# Editing a nanobody against the copper chaperone PCu(A)C

The target is PCu(A)C from Phaeovulum sp., possibly just one domain of it: MKPLKYLVAVGAMSFALPAFAQDLVISDAYLLPLAGVDNAAGLYMVIKNNGKALDVLTGASSDIAGSAALMATISNNKGVPQLVPQPQGKQVMAAGGFNLAPGGYQVALLDLKSPLKPGDKVMVTLTFATAGDITVEAVAR

The starting binder is a 114-residue nanobody: QVQLVESGGGLVQAGGSLRLSCAASGSISGMSIVGWYRQAPGKQRELVAAILGGFITYYADSVKGRFTLSRDNAKNTVYLQMNSLKPEDTAVYYCNVLYGPYYWGQGTQVTVSS

Predicted complex (target, then binder):
């Protein structure tokens, strides 16, 4: 009969917990016009990672746009804010969170198929490296 | 599936010019982001220039006024005209497009001597 500590060790290796979609909680998703960019909108939200592993927001999509991309607002050396694509994604730390907020990070919805009006509801799919796709409803403001 | 092939790199003296080309295997008119990145030895890859949705052109501060990004949709090609080159511009230059996922070229070496 094998020692009980071998069974516990095998069980512990079998129960390593990866990040799951239910560990990521997205709330307060909304859209604003992107300043200086016609036919585009900025998507903002609160992201919480209740899981035990880091995840990475790598992409997004929506049927109302030709494409969607994570952008950071970065000031140039004259202090003028610019949208900078983030193809590497944004880390969302375990037991932490990250807000997409005006003046910081956003998902840009590009080449909008029709104008957005305040109150419009838009389905957006976010892609995370570990959790996969998460679809949220965003409200245009 | 998009394939990107960069060309036009090489060795040039400081103050010289190079024109990089990026030929795409599909129509670039449907690509919402087209741009160039560079990576110098021991450094992280950095954005050099990008066209965003056809409405915004971005240039890094270090290249503004010296580099010009353009695209020719008829030839499915993106160009980076690099003027007044400095030794600090030495890097591998990568073409990048967003078309569904992001696609990257294999890179072209630019070396600017003294």
């Amino acid at each position: 009969m094998k020692p009980l500590k071998y069974l516990v060790a095998v069980g512990a290796m079998s129960f390593a917990l990866p990040a799951f979609a239910q560990d990521l909680v997205i709330s307060d998703a909304y859209l604003l016009p992107l300043a200086g960019v016609d036919n585009a909108a900025g998507l903002y939200m609160v992201i919480k990672n209740n899981g035990k592993a880091l995840d990475v927001l790598t992409g997004a999509s929506s049927d109302i746009a030709g494409s969607a991309a994570l952008m950071a607002t970065i000031s140039n050396n004259k202090g003028v804010p610019q949208l900078v694509p983030q193809p590497q994604g944004k880390q969302v730390m375990a037991a932490g969170g990250f807000n997409l907020a005006p003046g910081g990070y956003q998902v840009a919805l590009l080449d909008l198929k029709s104008p957005l009006k305040p109150g419009d509801k838009v389905m957006v799919t976010l892609t995370f490296a570990t959790a996969g796709d998460i679809t949220v409803e965003a409200v245009a403001r | 599936q998009v394939q990107l092939v960069e060309s036009g790199g090489g060795l040039v003296q400081a103050g010289g010019s190079l024109r990089l080309s990026c030929a795409a295997s599909g129509s670039i008119s449907g690509m919402s982001i087209v741009g160039w990145y560079r990576q110098a030895p021991g450094k992280q890859r950095e954005l050099v220039a990008a066209i965003l949705g056809g409405f915004i052109t971005y240039y890094a501060d270090s290249v503004k006024g010296r580099f010009t990004l353009s695209r020719d949709n008829a030839k499915n090609t993106v160009y980076l005209q690099m003027n007044s080159l400095k030794p600090e511009d030495t890097a591998v230059y990568y073409c990048n497009v967003l078309y569904g996922p992001y696609y990257w070229g294999q890179g072209t070496q630019v070396t600017v001597s003294s």

The site spans target strands, carrying Ser67, Met71, Pro85 and Leu110, and loops carrying Val37, Pro87 and Asp111. From the binder's CDR1, Ser32 hydrogen-bonds to target Ser67 and Asp111, while Ile33 rests against target Pro85 and Leu110. CDR2 covers target Val37, Met71, Gln82, Val84 and Pro85. Binder Tyr37, Tyr102 and Trp104 gather around target Pro87.

All structures and binding effects here are computed, not measured. Numbering is sequential along each chain rather than by an antibody scheme, and every edit is in the binder.

## p.Ile33Pro/p.Tyr102Phe

With p.Ile33Pro/p.Tyr102Phe, the nanobody is expected to be a much weaker binder than the start. Ile33 originally meets target Pro85 and Leu110, and Tyr102 meets target Pro87, but the variant cannot be placed reliably. Proline may distort CDR1, though the missing tyrosine hydroxyl could also contribute.

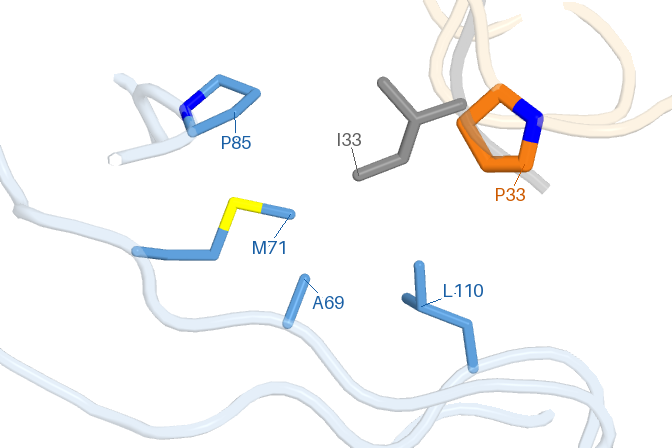
p.Ile33Pro, overlaid on the earlier pose near target Pro85 and Leu110, with the old side chain gray, the new one orange and target residues blue. Throughout, dashed lines are the polar contacts of just the one model drawn; some don't hold up in repeat predictions, and the text doesn't count them.

## p.Leu52Met/p.Leu98Gly

The pair p.Leu52Met/p.Leu98Gly also gives a far weaker predicted binder. In the start, Leu52 lies against target Met71 and Pro85, and Leu98 in CDR3 grazes target Ser67 to Ala69. No dependable pose remains, perhaps because both edits trade a branched side chain for flexibility.

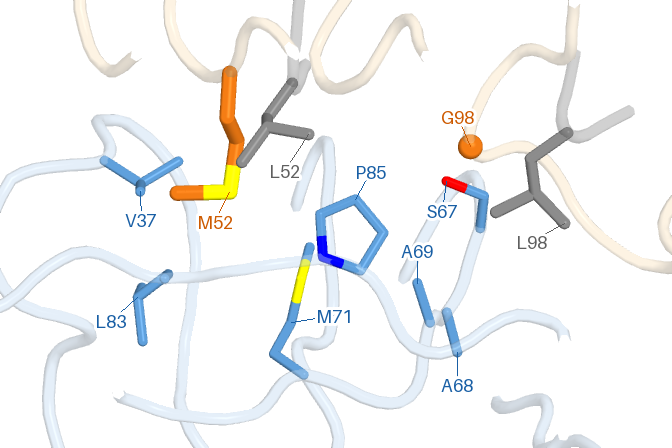
p.Leu52Met/p.Leu98Gly with target Ser67, Ala69, Met71 and Pro85.

## p.Ile33Phe/p.Leu98Phe

A much weaker binder is expected from p.Ile33Phe/p.Leu98Phe. Both positions stay hydrophobic, yet the docking becomes uncertain. Rings may be too bulky beside target Pro85, Leu110 or Ser67, but this variant cannot say which edit matters.

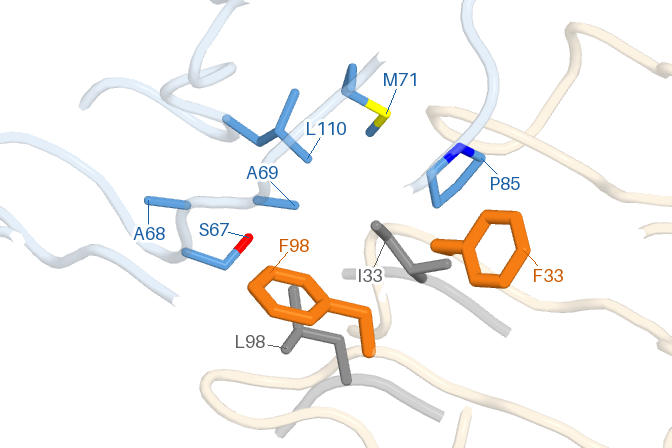
p.Ile33Phe/p.Leu98Phe with target Ser67, Ala69, Pro85 and Leu110.

## p.Ser32Arg/p.Tyr102Leu

The p.Ser32Arg/p.Tyr102Leu variant is predicted to bind far more weakly and has no trustworthy placement. Arginine could in principle pair with target Asp111, but it is much longer than the serine that bonds there. Leucine meanwhile removes an aromatic face from target Pro87.

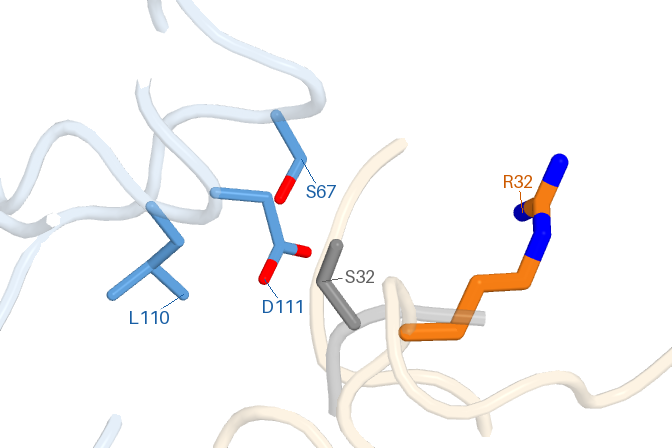
p.Ser32Arg, overlaid on the earlier pose near target Ser67 and Asp111.

## p.Ser32Asn/p.Phe55Tyr

Combining p.Ser32Asn/p.Phe55Tyr yields a weaker expected binder, so the start remains the best design so far. Asn32 keeps the hydrogen bond to target Ser67 and touches target Leu110, but loses the bond to target Asp111. In CDR2, the ring at 55 shifts from target Val37 to Asp38. Small gains elsewhere, including binder Ile33 reaching target Met71, evidently do not compensate.

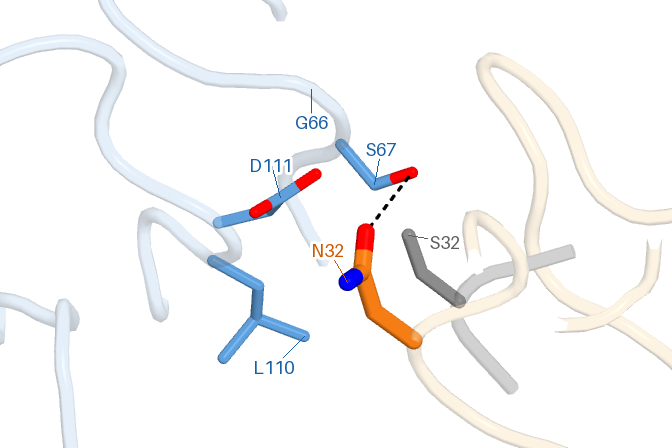
p.Ser32Asn with target Ser67, Leu110 and Asp111.

## p.Gly53Leu/p.Phe55Gln

With p.Gly53Leu/p.Phe55Gln, the design is expected to be a stronger binder, and both edits are carried forward. Gly53 only skims target Leu110 and Asp111, whereas leucine reaches target Val37 and Leu110. Gln55 retains phenylalanine's contact with target Val37 and adds a hydrogen bond to the backbone of target Asp38. Binder Leu52 also exchanges target Pro85 for Val37 and Leu110.

Filling a hydrophobic gap and satisfying a loop backbone are both plausible gains, and neither edit can take the credit alone.

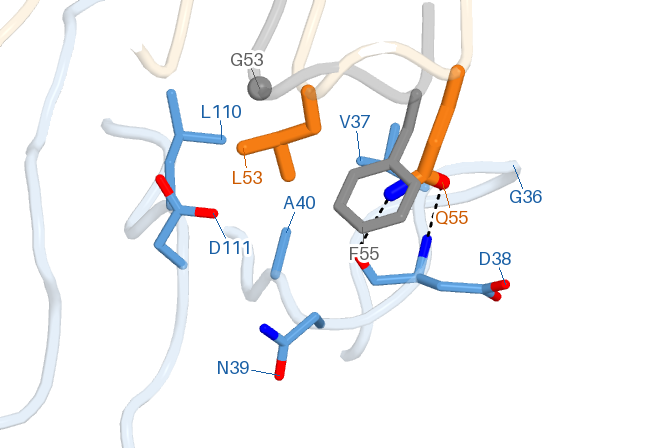
p.Gly53Leu/p.Phe55Gln with target Val37, Asp38 and Leu110.

## p.Leu52Ile

Adding p.Leu52Ile makes a stronger predicted binder again, and this becomes the best design so far. Leucine touches target Val37, Met71 and Leu110; isoleucine keeps Met71, gives up the other two and recovers Pro85. Branching nearer the backbone probably suits this spot, while binder Leu53 still covers the released residues.

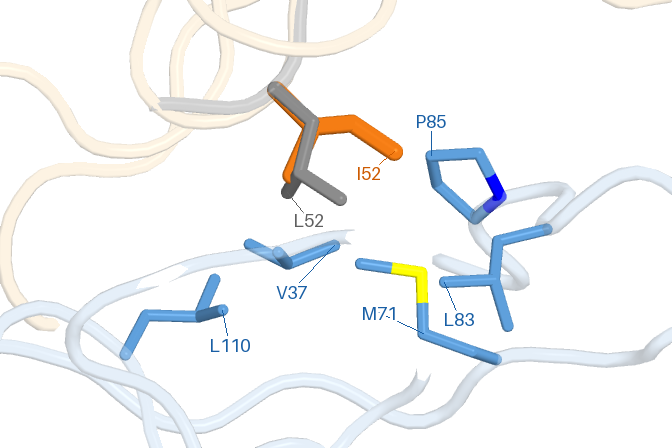
p.Leu52Ile with target Val37, Met71, Pro85 and Leu110.

## p.Tyr102Trp

The edit p.Tyr102Trp is expected to bind about as well as the best design so far, and is not kept. Tryptophan preserves the contact with target Pro87 and extends to Pro85. Aromatic faces sit well against proline, and tyrosine may already supply most of that benefit.

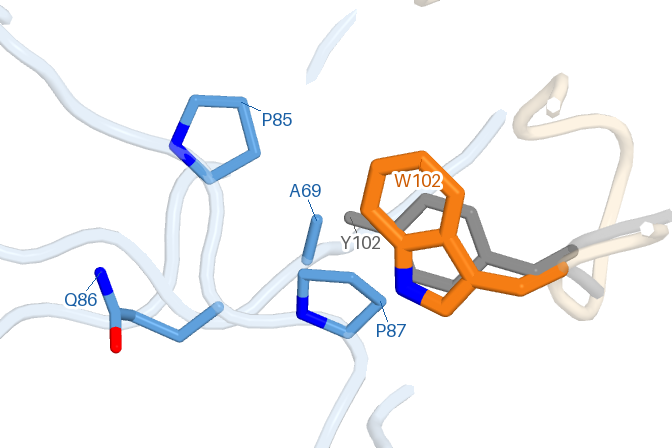
p.Tyr102Trp with target Pro85 and Pro87.

## p.Ile28Thr/p.Tyr102Trp

Predicted binding is likewise unchanged by p.Ile28Thr/p.Tyr102Trp, and neither edit is retained. Position 28 in CDR1 has no lasting target contact with either residue. Trp102 now reaches target Ala69 as well as both prolines, and binder Ile52 gains target Leu83. The backbone of binder Gly100, however, loses its hydrogen bond to target Ser67, so the changes may cancel.

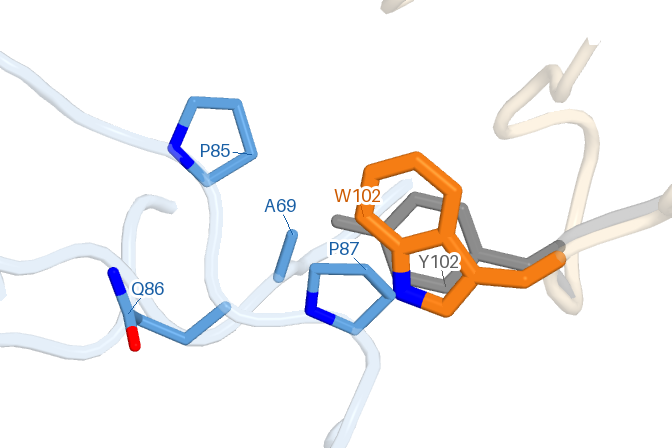
p.Tyr102Trp with target Ala69, Pro85 and Pro87.

## p.Ser32Pro/p.Leu98Ile

The p.Ser32Pro/p.Leu98Ile variant is expected to be a much weaker binder, with no credible pose. Proline lacks the hydroxyl that serine offers target Ser67 and Asp111, and it constrains the loop. Reshaping Leu98, which by now leans on target Ser67, may add to the damage.

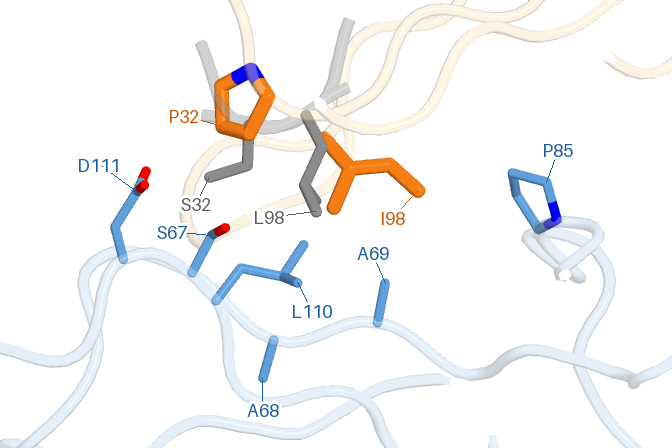
p.Ser32Pro/p.Leu98Ile with target Ser67, Leu110 and Asp111.

## p.Tyr102Leu

On its own, p.Tyr102Leu produces a far weaker predicted binder. Leucine only brushes target Pro87, where tyrosine makes firm contact. Further away, binder Tyr58 loses target Gln82, and framework Asp61 loses its hydrogen bond to the backbone of target Asn77. Since tryptophan is tolerated, a broad ring here probably steadies the whole interface.

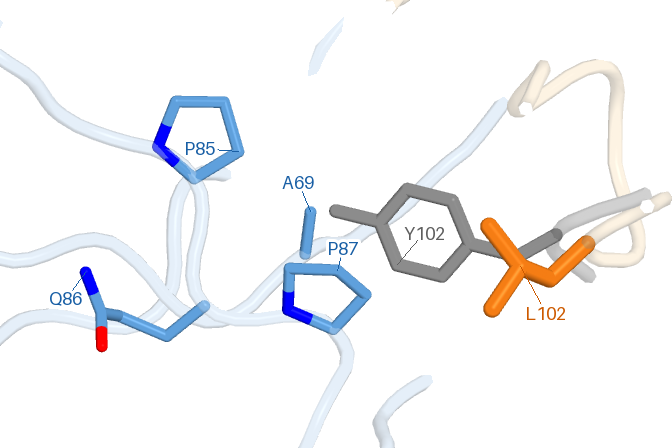
p.Tyr102Leu with target Pro85 and Pro87.

## p.Tyr58Trp/p.Gly100Asp

A far weaker binder is expected with p.Tyr58Trp/p.Gly100Asp, whose position on the target is unresolved. Tryptophan may crowd target Gln82 and Val84, where Tyr58 rests. Aspartate puts a negative charge where glycine's backbone bonds to target Ser67, and either change could be responsible.

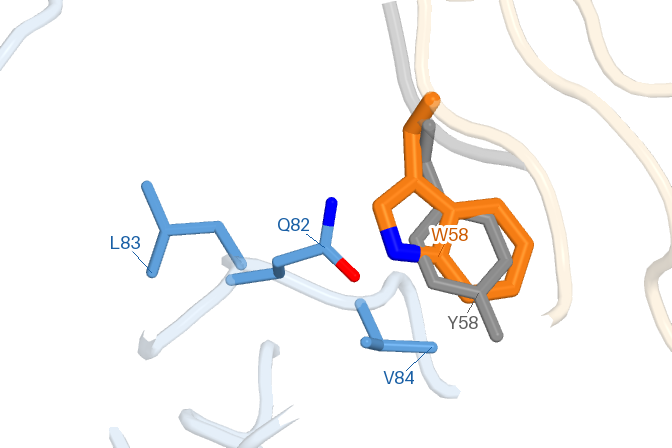
p.Tyr58Trp, overlaid on the earlier pose near target Gln82 and Val84.

## p.Gly100Lys

With p.Gly100Lys, the nanobody is expected to be neither a stronger nor a weaker binder, and glycine stays. Lysine replaces the backbone bond to target Ser67 with glancing contacts at target Gly66 and Ser67. Binder Ser32 also loses its bond to target Asp111, which suggests that neither hydrogen bond is indispensable.

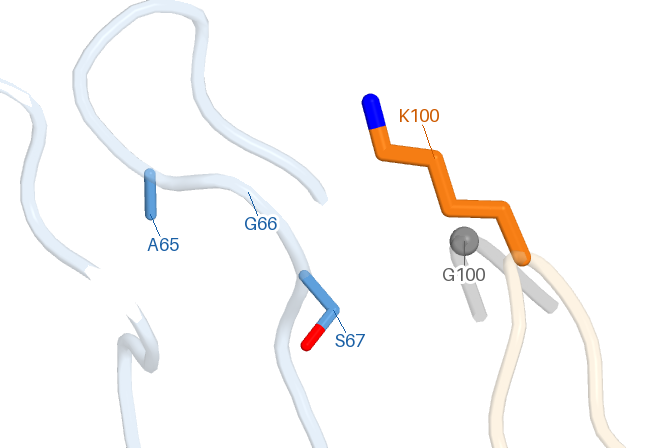
p.Gly100Lys with target Gly66 and Ser67.

## p.Val34Lys

The edit p.Val34Lys leaves predicted binding much the same and is not adopted. Neither residue at this CDR1 position holds a contact with the target. That says little about whether the nanobody's fold would tolerate the charge.

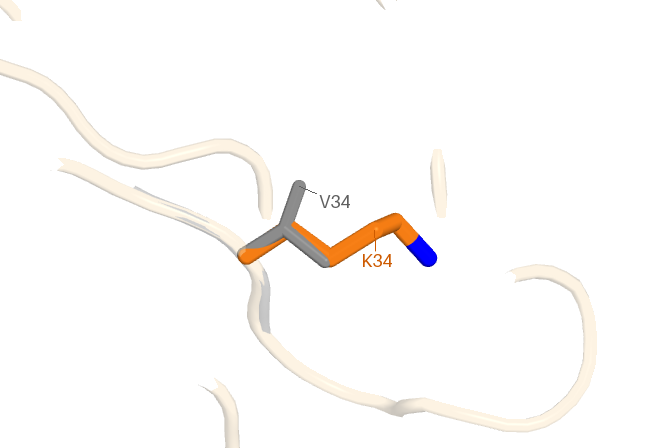
p.Val34Lys, with no target residue close enough to draw.

## p.Ile33Phe

Alone, p.Ile33Phe is expected to make a much weaker binder. Isoleucine nestles among target Met71, Pro85 and Leu110, whereas the phenylalanine variant has no reliable docking. This hydrophobic patch seems selective for shape, and the edit could by itself account for the earlier result with p.Ile33Phe/p.Leu98Phe.

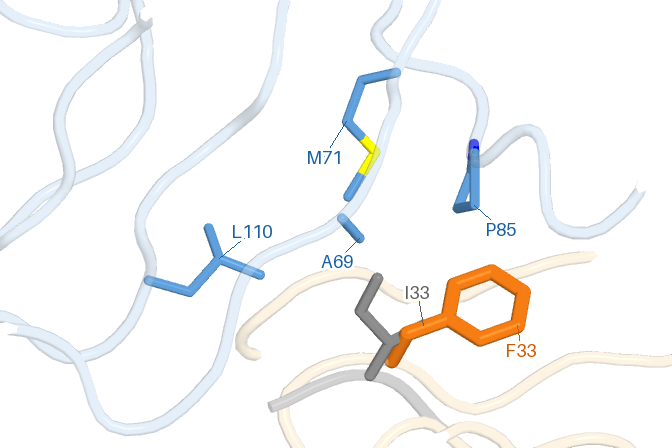
p.Ile33Phe with target Met71, Pro85 and Leu110.

## p.Ser32Lys/p.Tyr102Leu

The pair p.Ser32Lys/p.Tyr102Leu gives a far weaker expected binder and no convincing pose. Lysine may fit poorly among target Ser67, Leu110 and Asp111, where serine sits. But removing the ring from target Pro87 is already very costly, so neither this variant nor the arginine one isolates the effect of charge at 32.

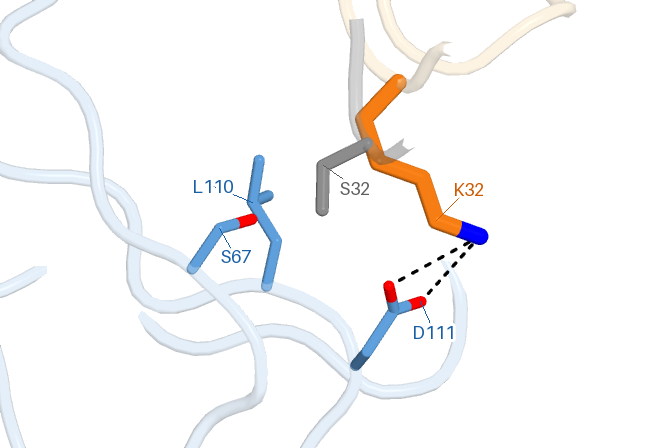
p.Ser32Lys with target Ser67, Leu110 and Asp111.

## The final design

The best design overall carries p.Leu52Ile/p.Gly53Leu/p.Phe55Gln, all in CDR2. It is expected to be a much stronger binder than the start, and its interface is modelled with confidence.

Its sequence is: QVQLVESGGGLVQAGGSLRLSCAASGSISGMSIVGWYRQAPGKQRELVAAIILGQITYYADSVKGRFTLSRDNAKNTVYLQMNSLKPEDTAVYYCNVLYGPYYWGQGTQVTVSS

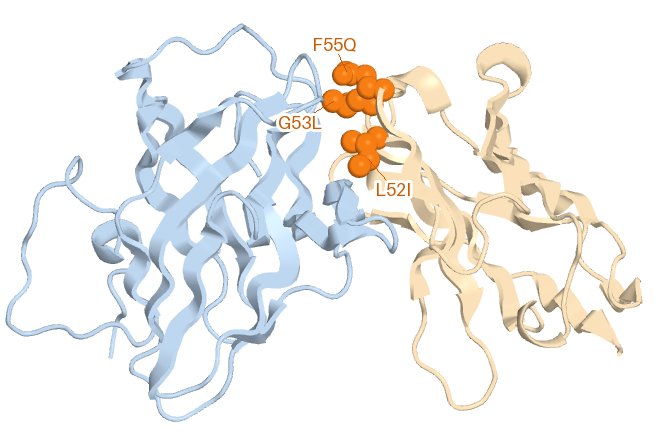
The final complex, with the target pale blue, the binder pale orange and the side chains that differ from the start as orange spheres.

## What this target wants

The predictions favor branched aliphatic side chains over the target's Val37, Met71, Pro85 and Leu110: isoleucine at binder positions 33 and 52, and leucine at 53. That leucine is favored together with glutamine at 55, which bonds to the backbone of target Asp38.

At target Pro87, they favor an aromatic residue at binder position 102, either tyrosine or tryptophan, alongside framework Tyr37 and Trp104. Binder Ser32, Tyr58 and Leu98 are safest left alone, although the evidence against replacing them comes only from paired edits.

The clearest things to avoid are phenylalanine at 33 and leucine at 102, each enough to weaken predicted binding sharply. Proline at 32 or 33 is also suspect, while the edits tried at 28 and 34, and lysine at 100, bring no predicted gain.